# Designing a minibinder for a Streptomyces SH3b domain-containing protein

The surface covered by this binder, on an SH3b domain-containing protein from Streptomyces, had two main parts: an N-terminal helical stretch rich in leucine, valine and alanine, and a more polar strand and loop near the C-terminus. The starting binder, 93 residues long, laid both its helices against the first part and reached the second with helix 1. All structures and binding effects described here were computed, and none was measured in an experiment.

Target sequence: MLSSVKTALALTVGGLALGLLGAATSATAADQIRTPVAGATADQASGAAAYTKYGRVTASTGVKIRSRATTYSGVLGSFYSGAKIALVCKVYGQDVDGNNIWYKLDHRSGWVTARYVKNLDYIPWCR

Starting binder: SEKRRLIREVRALFKKADHLVEMREDEARNLQLRVKELERAYKAARAAGAKAAAREVMRQIRITRAIIRGIKAFLRREKRELRRLRREFRRAA

Predicted complex (target, then binder):
Amino acid sequence: MLSSVKTALALTVGGLALGLLGAATSATAADQIRTPVAGATADQASGAAAYTKYGRVTASTGVKIRSRATTYSGVLGSFYSGAKIALVCKVYGQDVDGNNIWYKLDHRSGWVTARYVKNLDYIPWCR
Amino acid sequence: SEKRRLIREVRALFKKADHLVEMREDEARNLQLRVKELERAYKAARAAGAKAAAREVMRQIRITRAIIRGIKAFLRREKRELRRLRREFRRAA
């Protein structure tokens, strides 16, 4: 029945949206679920995190460079589709077609939505 | 009609589910990239004789790998359920 499909699908969507509840990490990782990304400690321990990090523009129309992590901010430029671009860190910002992550550009001011950029390197959270 | 409204709602939920699966896959991929960074850091710490730093980096590698395995197992189950629900939707629509 359509209503039973809708109910089951809504539960599946809810589980996918939560992502970090125990079901996402399996029973073998349950003790670690409360600190799923300890990147700050590992970055400090590594001492080697000075590499330029990159992403690739995946949208066929390219990606606009914004003055803040939102499409309601000024456009500072753009990158063509397929461009390899330098990234510093990521923040939560405006949701763009299901993705609320934004990358801060390296070597220039500006932000690009992660909806149109696939990171090629590990991108840490901005401080 | 009620049926047409339910069909629209179910189609919207599948689209949302597909986007969320992509996000979870990107999280797992990002953690794999993190493991590669940590592996480089482990080798550097070992080469410098920094045993305490190497042990801490290896601990983070193990934790991160466990999280990746959990995400991948979860996604396998959810993708199987989504395929089942797509079949049921085709029959009911």

Each variant was built on the working design, the best so far, and compared with it. Mutations always refer to the binder.

Variant 1. L33Y, R34L and F74Y underperformed in silico. The binder's Tyr33 added a hydrogen bond to the backbone of target Leu120, and Leu34 kept its predecessor's contact with target Tyr122. On helix 2, Tyr74 traded packing against target Leu16 for backbone hydrogen bonds and other contacts. The new bonds may not have repaid the cost of taking polar groups out of water.

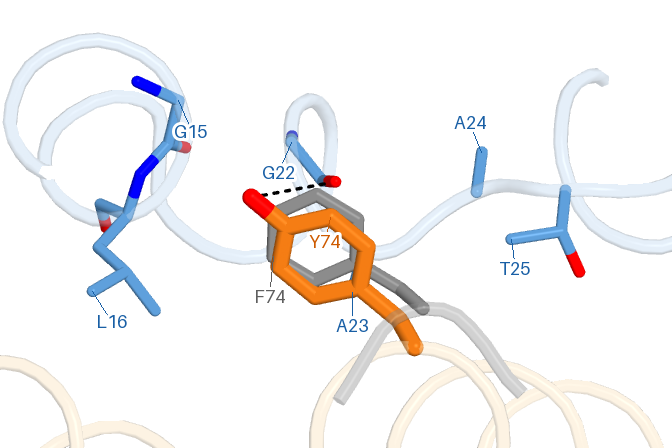
F74Y near target Gly15, Leu16, Gly22 and Ala23, with the old side chain gray, the new one orange and target residues blue. In every panel, a dashed line is a polar contact in that particular model; some don't hold up in repeat predictions, and the text doesn't count them.

Variant 2. K3I ranked about the same and was not kept. Lys3, early in helix 1, had rested against target Leu2, which the more hydrophobic isoleucine only grazed.

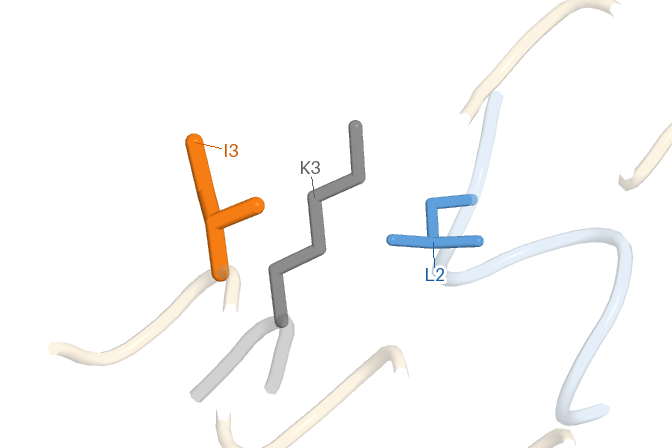
K3I beside target Leu2.

Variant 3. V10Q, L13S and R29V were predicted to weaken binding greatly, leaving no reliable bound arrangement. The binder's Val10 and Leu13 had covered target Lys6, Leu9 and Ala10, while its Arg29 hydrogen-bonded to target Asn119. Both parts of the interface probably suffered, one losing nonpolar packing and the other hydrogen bonds.

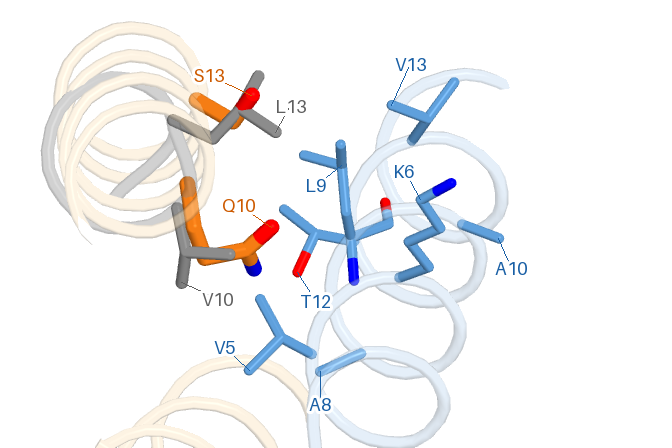
V10Q and L13S with target Lys6, Leu9 and Ala10.

Variant 4. L33V, R34Y and E78T ranked lower. The binder shifted: its shorter Val33 lost hold of the target's Leu120–Tyr122 loop, and position 34 moved from target Tyr122 to target Ile33. Binder Thr78 still met target Leu16, but binder Arg29 lost its bond to the target backbone.

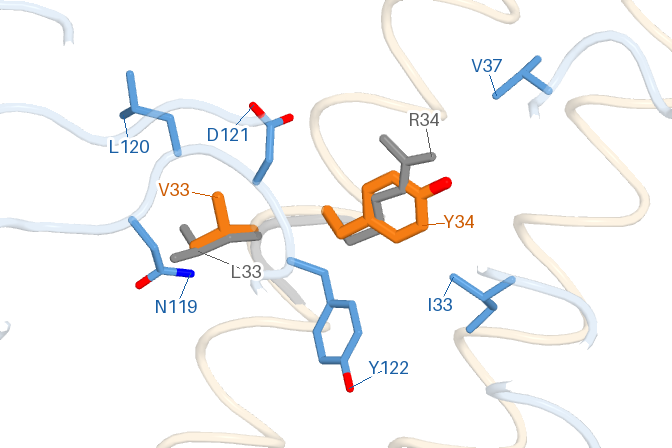
R34Y and L33V, with the old binder laid onto the new pose, near target Ile33, Val37 and Tyr122.

Variant 5. E9N, L33I, Q60S and I71R underperformed by a wide margin in silico. The binder could not be placed with confidence. Removing its Glu9 salt bridge to target Lys6 and reshaping its Leu33 were plausible causes, since positions 60 and 71 had made little contact.

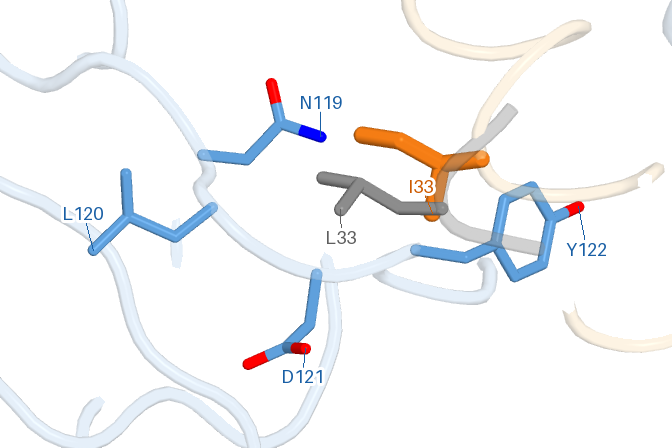
L33I beside target Leu120, Asp121 and Tyr122.

Variant 6. N30D, Q60R, I67M and F74R left predicted binding about level, so the starting design stayed. Binder Asp30 gained a salt bridge to target Lys90, perhaps offset by the loss of the Phe74 ring that had lain against target Leu16.

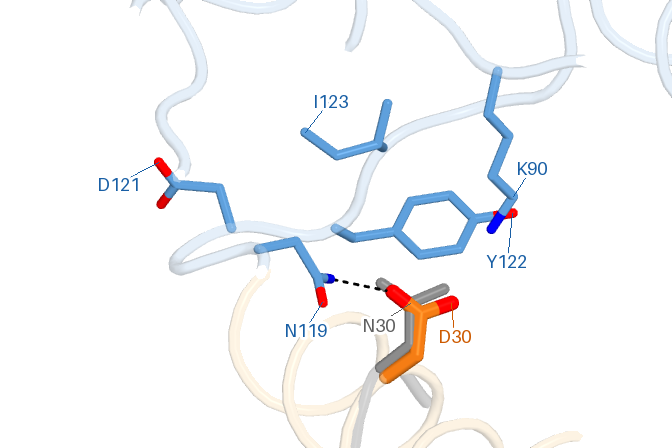
N30D with target Lys90, Asn119 and Tyr122.

Variant 7. V10I, F14L, I63R and A92W were predicted to strengthen binding and entered the working design. Binder Ile10 reached target Leu2 and Val5 as well as Lys6, while Trp92, at the end of helix 2, covered target Met1 alongside Leu2. Binder Leu14 still met target Leu9, and binder Arg63 made little contact. Fuller hydrophobic coverage of the target's N-terminus likely helped, though no mutation was tested alone.

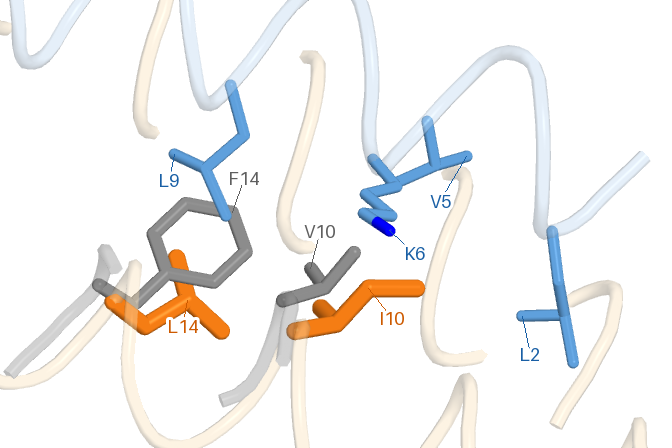
V10I and F14L with target Leu2, Val5, Lys6 and Leu9.

Variant 8. With R24I, N30D and W92A, the design was expected to be a weaker binder. Its Ile24 met target Leu16 and Leu20 but lost arginine's backbone hydrogen bond. Its Asp30 paired with target Lys90 while giving up a bond to the backbone of target Ile123, and its small Ala92 no longer reached target Met1.

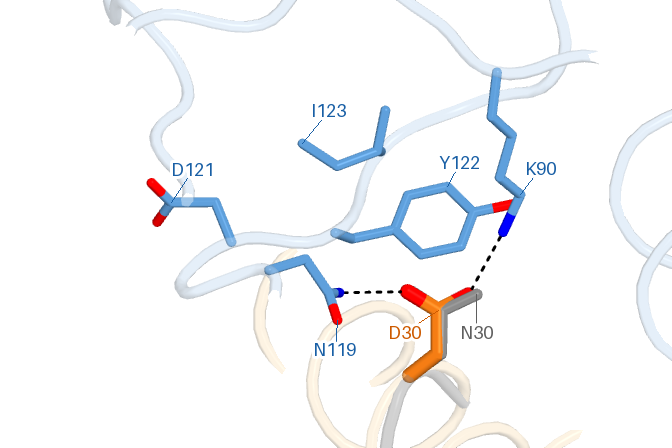
N30D with target Lys90, Asn119 and Ile123.

Variant 9. R24E, E27K and A93Q made no clear difference to the ranking and were dropped. Despite their reversed charges, binder positions 24 and 27 stayed against target Leu20 and Ala23, suggesting that these contacts relied on the side chains' nonpolar stems.

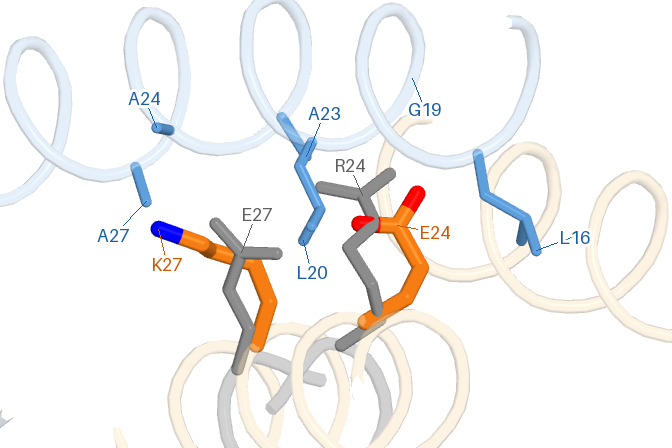
R24E and E27K near target Leu20, Ala23 and Ala24.

Variant 10. L6V, R40S and R63L ranked lower. Binder Val6 retained contact with target Leu2, and both arginines had been peripheral, so the local changes explained little. Elsewhere, binder Glu22 lost a salt bridge to target Arg115.

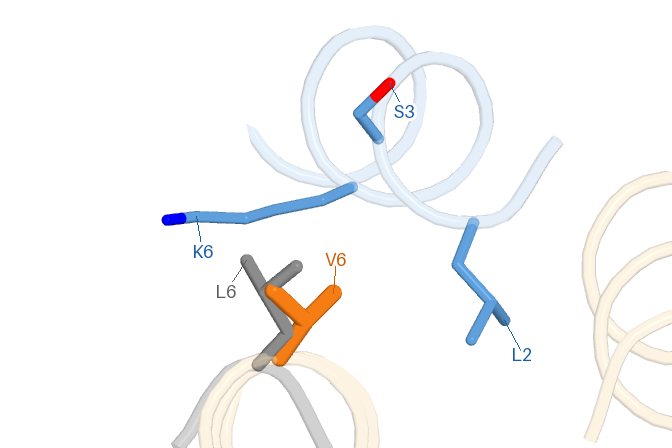
L6V with target Leu2, Ser3 and Lys6.

Variant 11. E37R alone was predicted to weaken binding sharply. Glu37, on helix 1, had formed a salt bridge with target Lys53. Arginine still touched target Tyr122, but replacing that lysine's partner with a positive charge was probably costly.

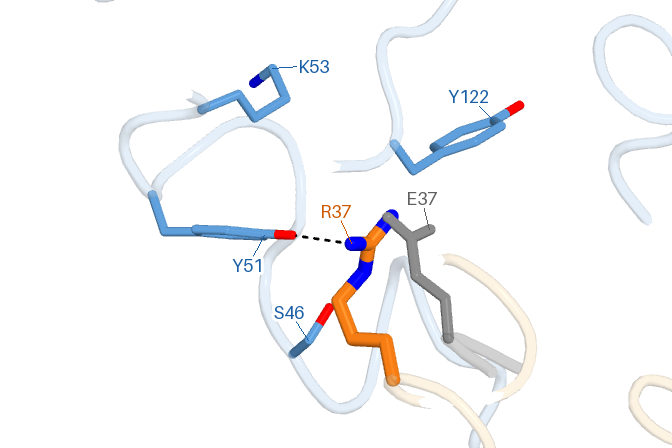
E37R near target Ser46, Lys53 and Tyr122.

Variant 12. E37Y outperformed the working design in silico and was carried forward. Tyrosine also gave up the salt bridge, but it lay against target Tyr122 and Pro124 and removed a negative charge near target Asp43. The bridge thus appeared dispensable when a neutral ring supplied packing instead.

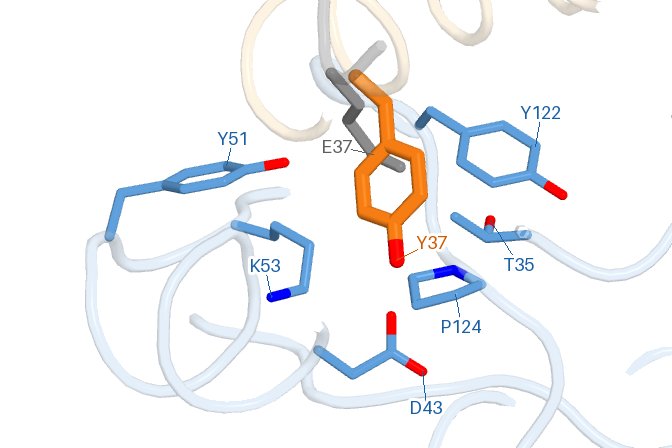
E37Y with target Asp43, Lys53, Tyr122 and Pro124.

Variant 13. I10T, L33N and Q60A ranked far lower, yielding no trustworthy complex. Polar groups replaced the binder's hydrophobic contacts with target Leu2, Val5 and Tyr122, and alanine could not reproduce the hydrogen bond from binder Gln60 to the backbone of target Arg34. Any of these could have contributed.

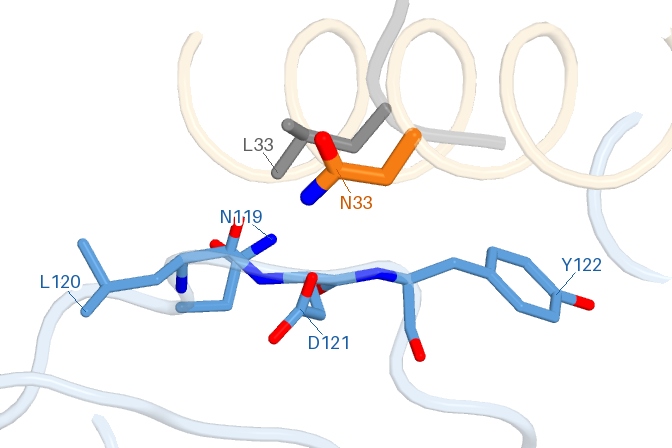
L33N beside target Asp121 and Tyr122.

Variant 14. R29Y, L33Y and E81L were expected to give a much weaker binder, and its placement was uncertain. Binder Glu81 had scarcely reached the target, so the likelier problem was fitting bulky rings along target Lys118–Tyr122 while losing arginine's hydrogen bonds.

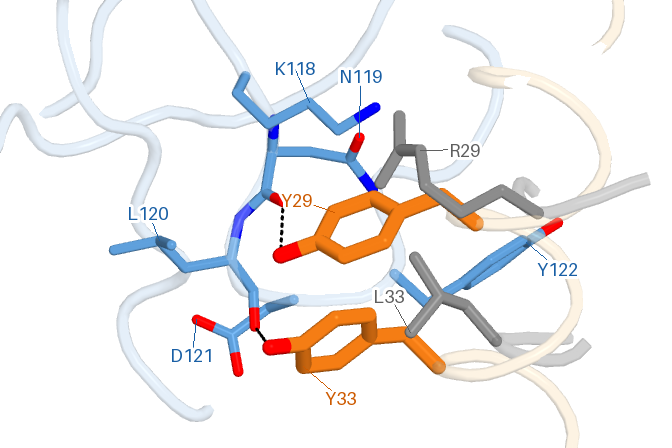
L33Y and R29Y along target Lys118 to Tyr122.

Variant 15. H19N underperformed heavily in silico. Neither side chain at this helix 1 position made a lasting target contact. Binder Tyr37 and Gln60 lost contacts farther away, but nothing local explained so large a drop.

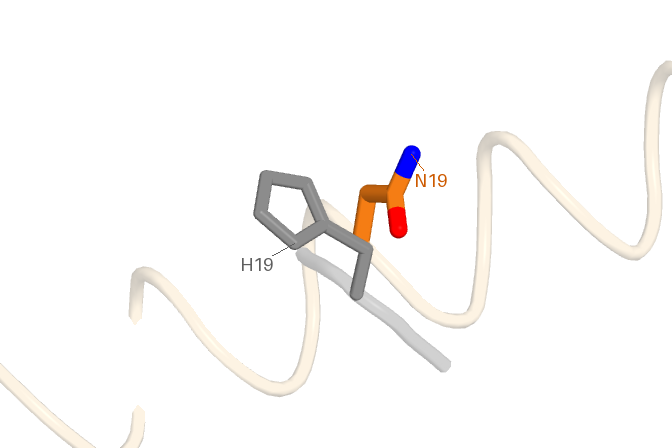
H19N, with no target residue close enough to be drawn.

Variant 16. For R29F, predicted binding was far weaker. Phenylalanine stayed against target Lys118 but could not hydrogen-bond to target Asn119. Those bonds apparently mattered more than relieving the repulsion between arginine and the nearby lysine.

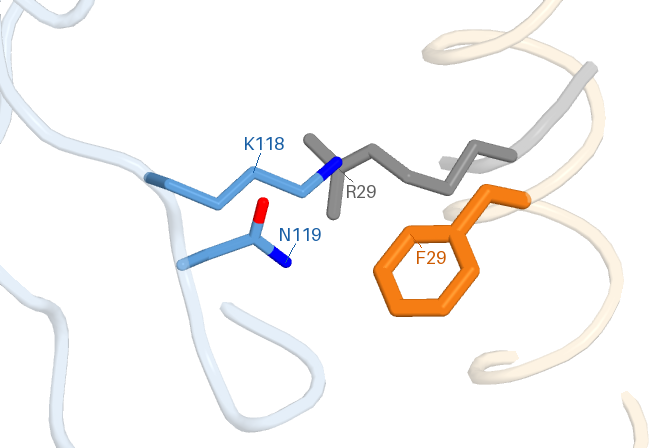
R29F with target Lys118 and Asn119.

Variant 17. L20V ranked lower. On helix 1, valine still touched target Leu16 and Ala17, but its shorter side chain may have filled the space less well. Valine is also less suited to helices than leucine.

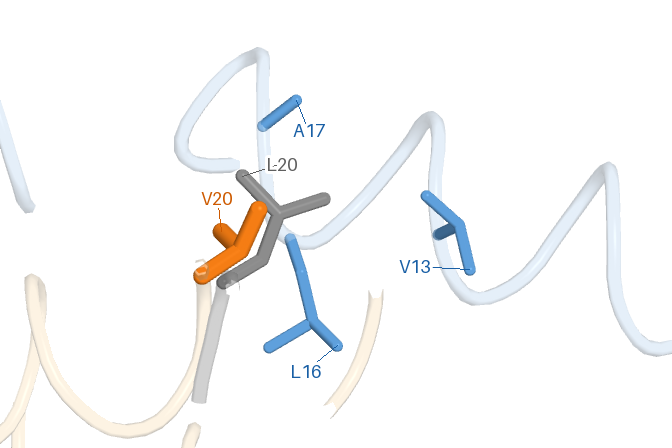
L20V with target Val13, Leu16 and Ala17.

Variant 18. H19N, R24I and A53R ranked higher and became part of the working design. Binder Ile24 exchanged a backbone hydrogen bond for hydrophobic contact with target Leu16 and Leu20. The binder's Asn19 met target Gly98, its Arg53 stayed peripheral, and its Glu22 and Glu27 gained salt bridges to target Arg115 and Lys90. H19N alone and R24I in variant 8 had both fared poorly, so the gain seemed to depend on context.

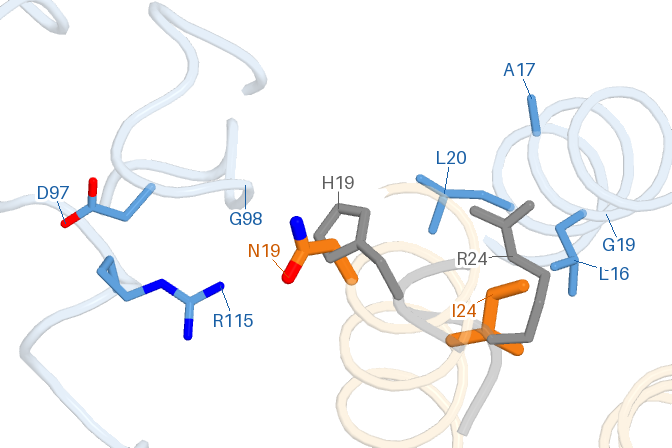
R24I and H19N near target Leu16, Leu20, Gly98 and Arg115.

Variant 19. L14F, R29H, N30D and W92A were predicted to weaken binding greatly. Binder His29 kept the bond to the backbone of target Asn119 but lost the one to its side chain. Binder Asp30 and Ala92 lost contact with target Ile123 and Met1, respectively. A salt bridge from that aspartate to target Lys90 appeared as binder Glu27 lost its own.

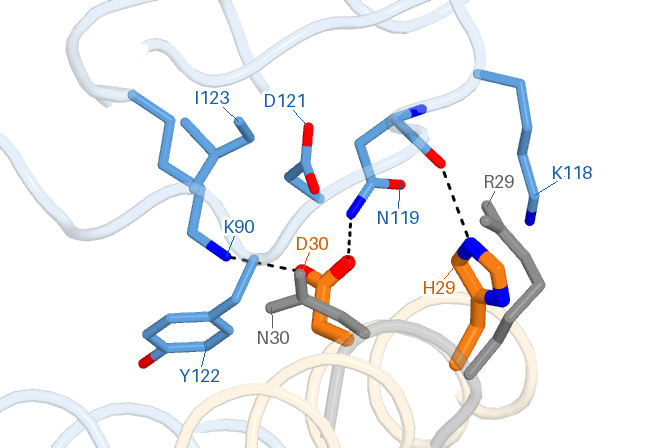
N30D and R29H with target Lys90, Lys118, Asn119 and Ile123.

The best design overall was variant 18, which ranked far above the start and had a confidently predicted interface. It carried V10I, F14L, H19N, R24I, E37Y, A53R, I63R and A92W.

Final binder: SEKRRLIREIRALLKKADNLVEMIEDEARNLQLRVKYLERAYKAARAAGAKARAREVMRQIRRTRAIIRGIKAFLRREKRELRRLRREFRRWA

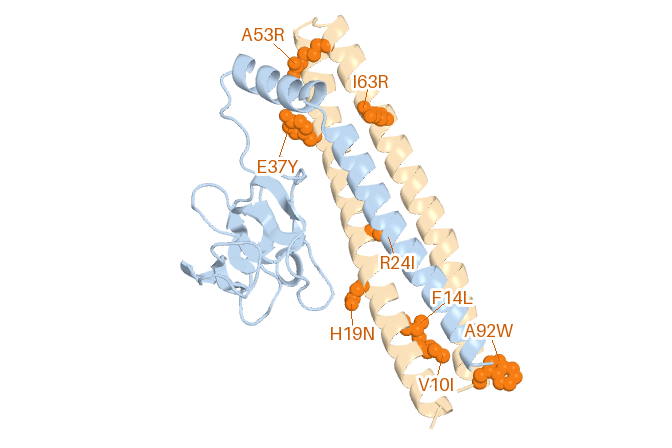
The whole final complex, with the target pale blue, the binder pale orange and side chains that differ from the start as orange spheres.

Along the target's N-terminal helical stretch, the predictions favored generous hydrophobic coverage. The binder supplied it through Ile10, Leu13, Leu14, Leu20 and Ile24 on helix 1, supported by Phe74, Leu85, Phe89 and Trp92 on helix 2. Shortening Leu20 was disfavored, as were the combinations that made positions 10 and 13 polar or removed Trp92.

On the polar part of the target, they favored binder Arg29 and Asn30 as hydrogen-bond partners for target Asn119, with binder Glu22 and Glu27 facing positive charges. Binder position 37 did best with a neutral aromatic ring, and position 33 with leucine, though the latter was never changed alone. The clearest things to avoid were an aromatic ring at 29 and arginine at 37, while Asn19 was favored only alongside Ile24 and Arg53.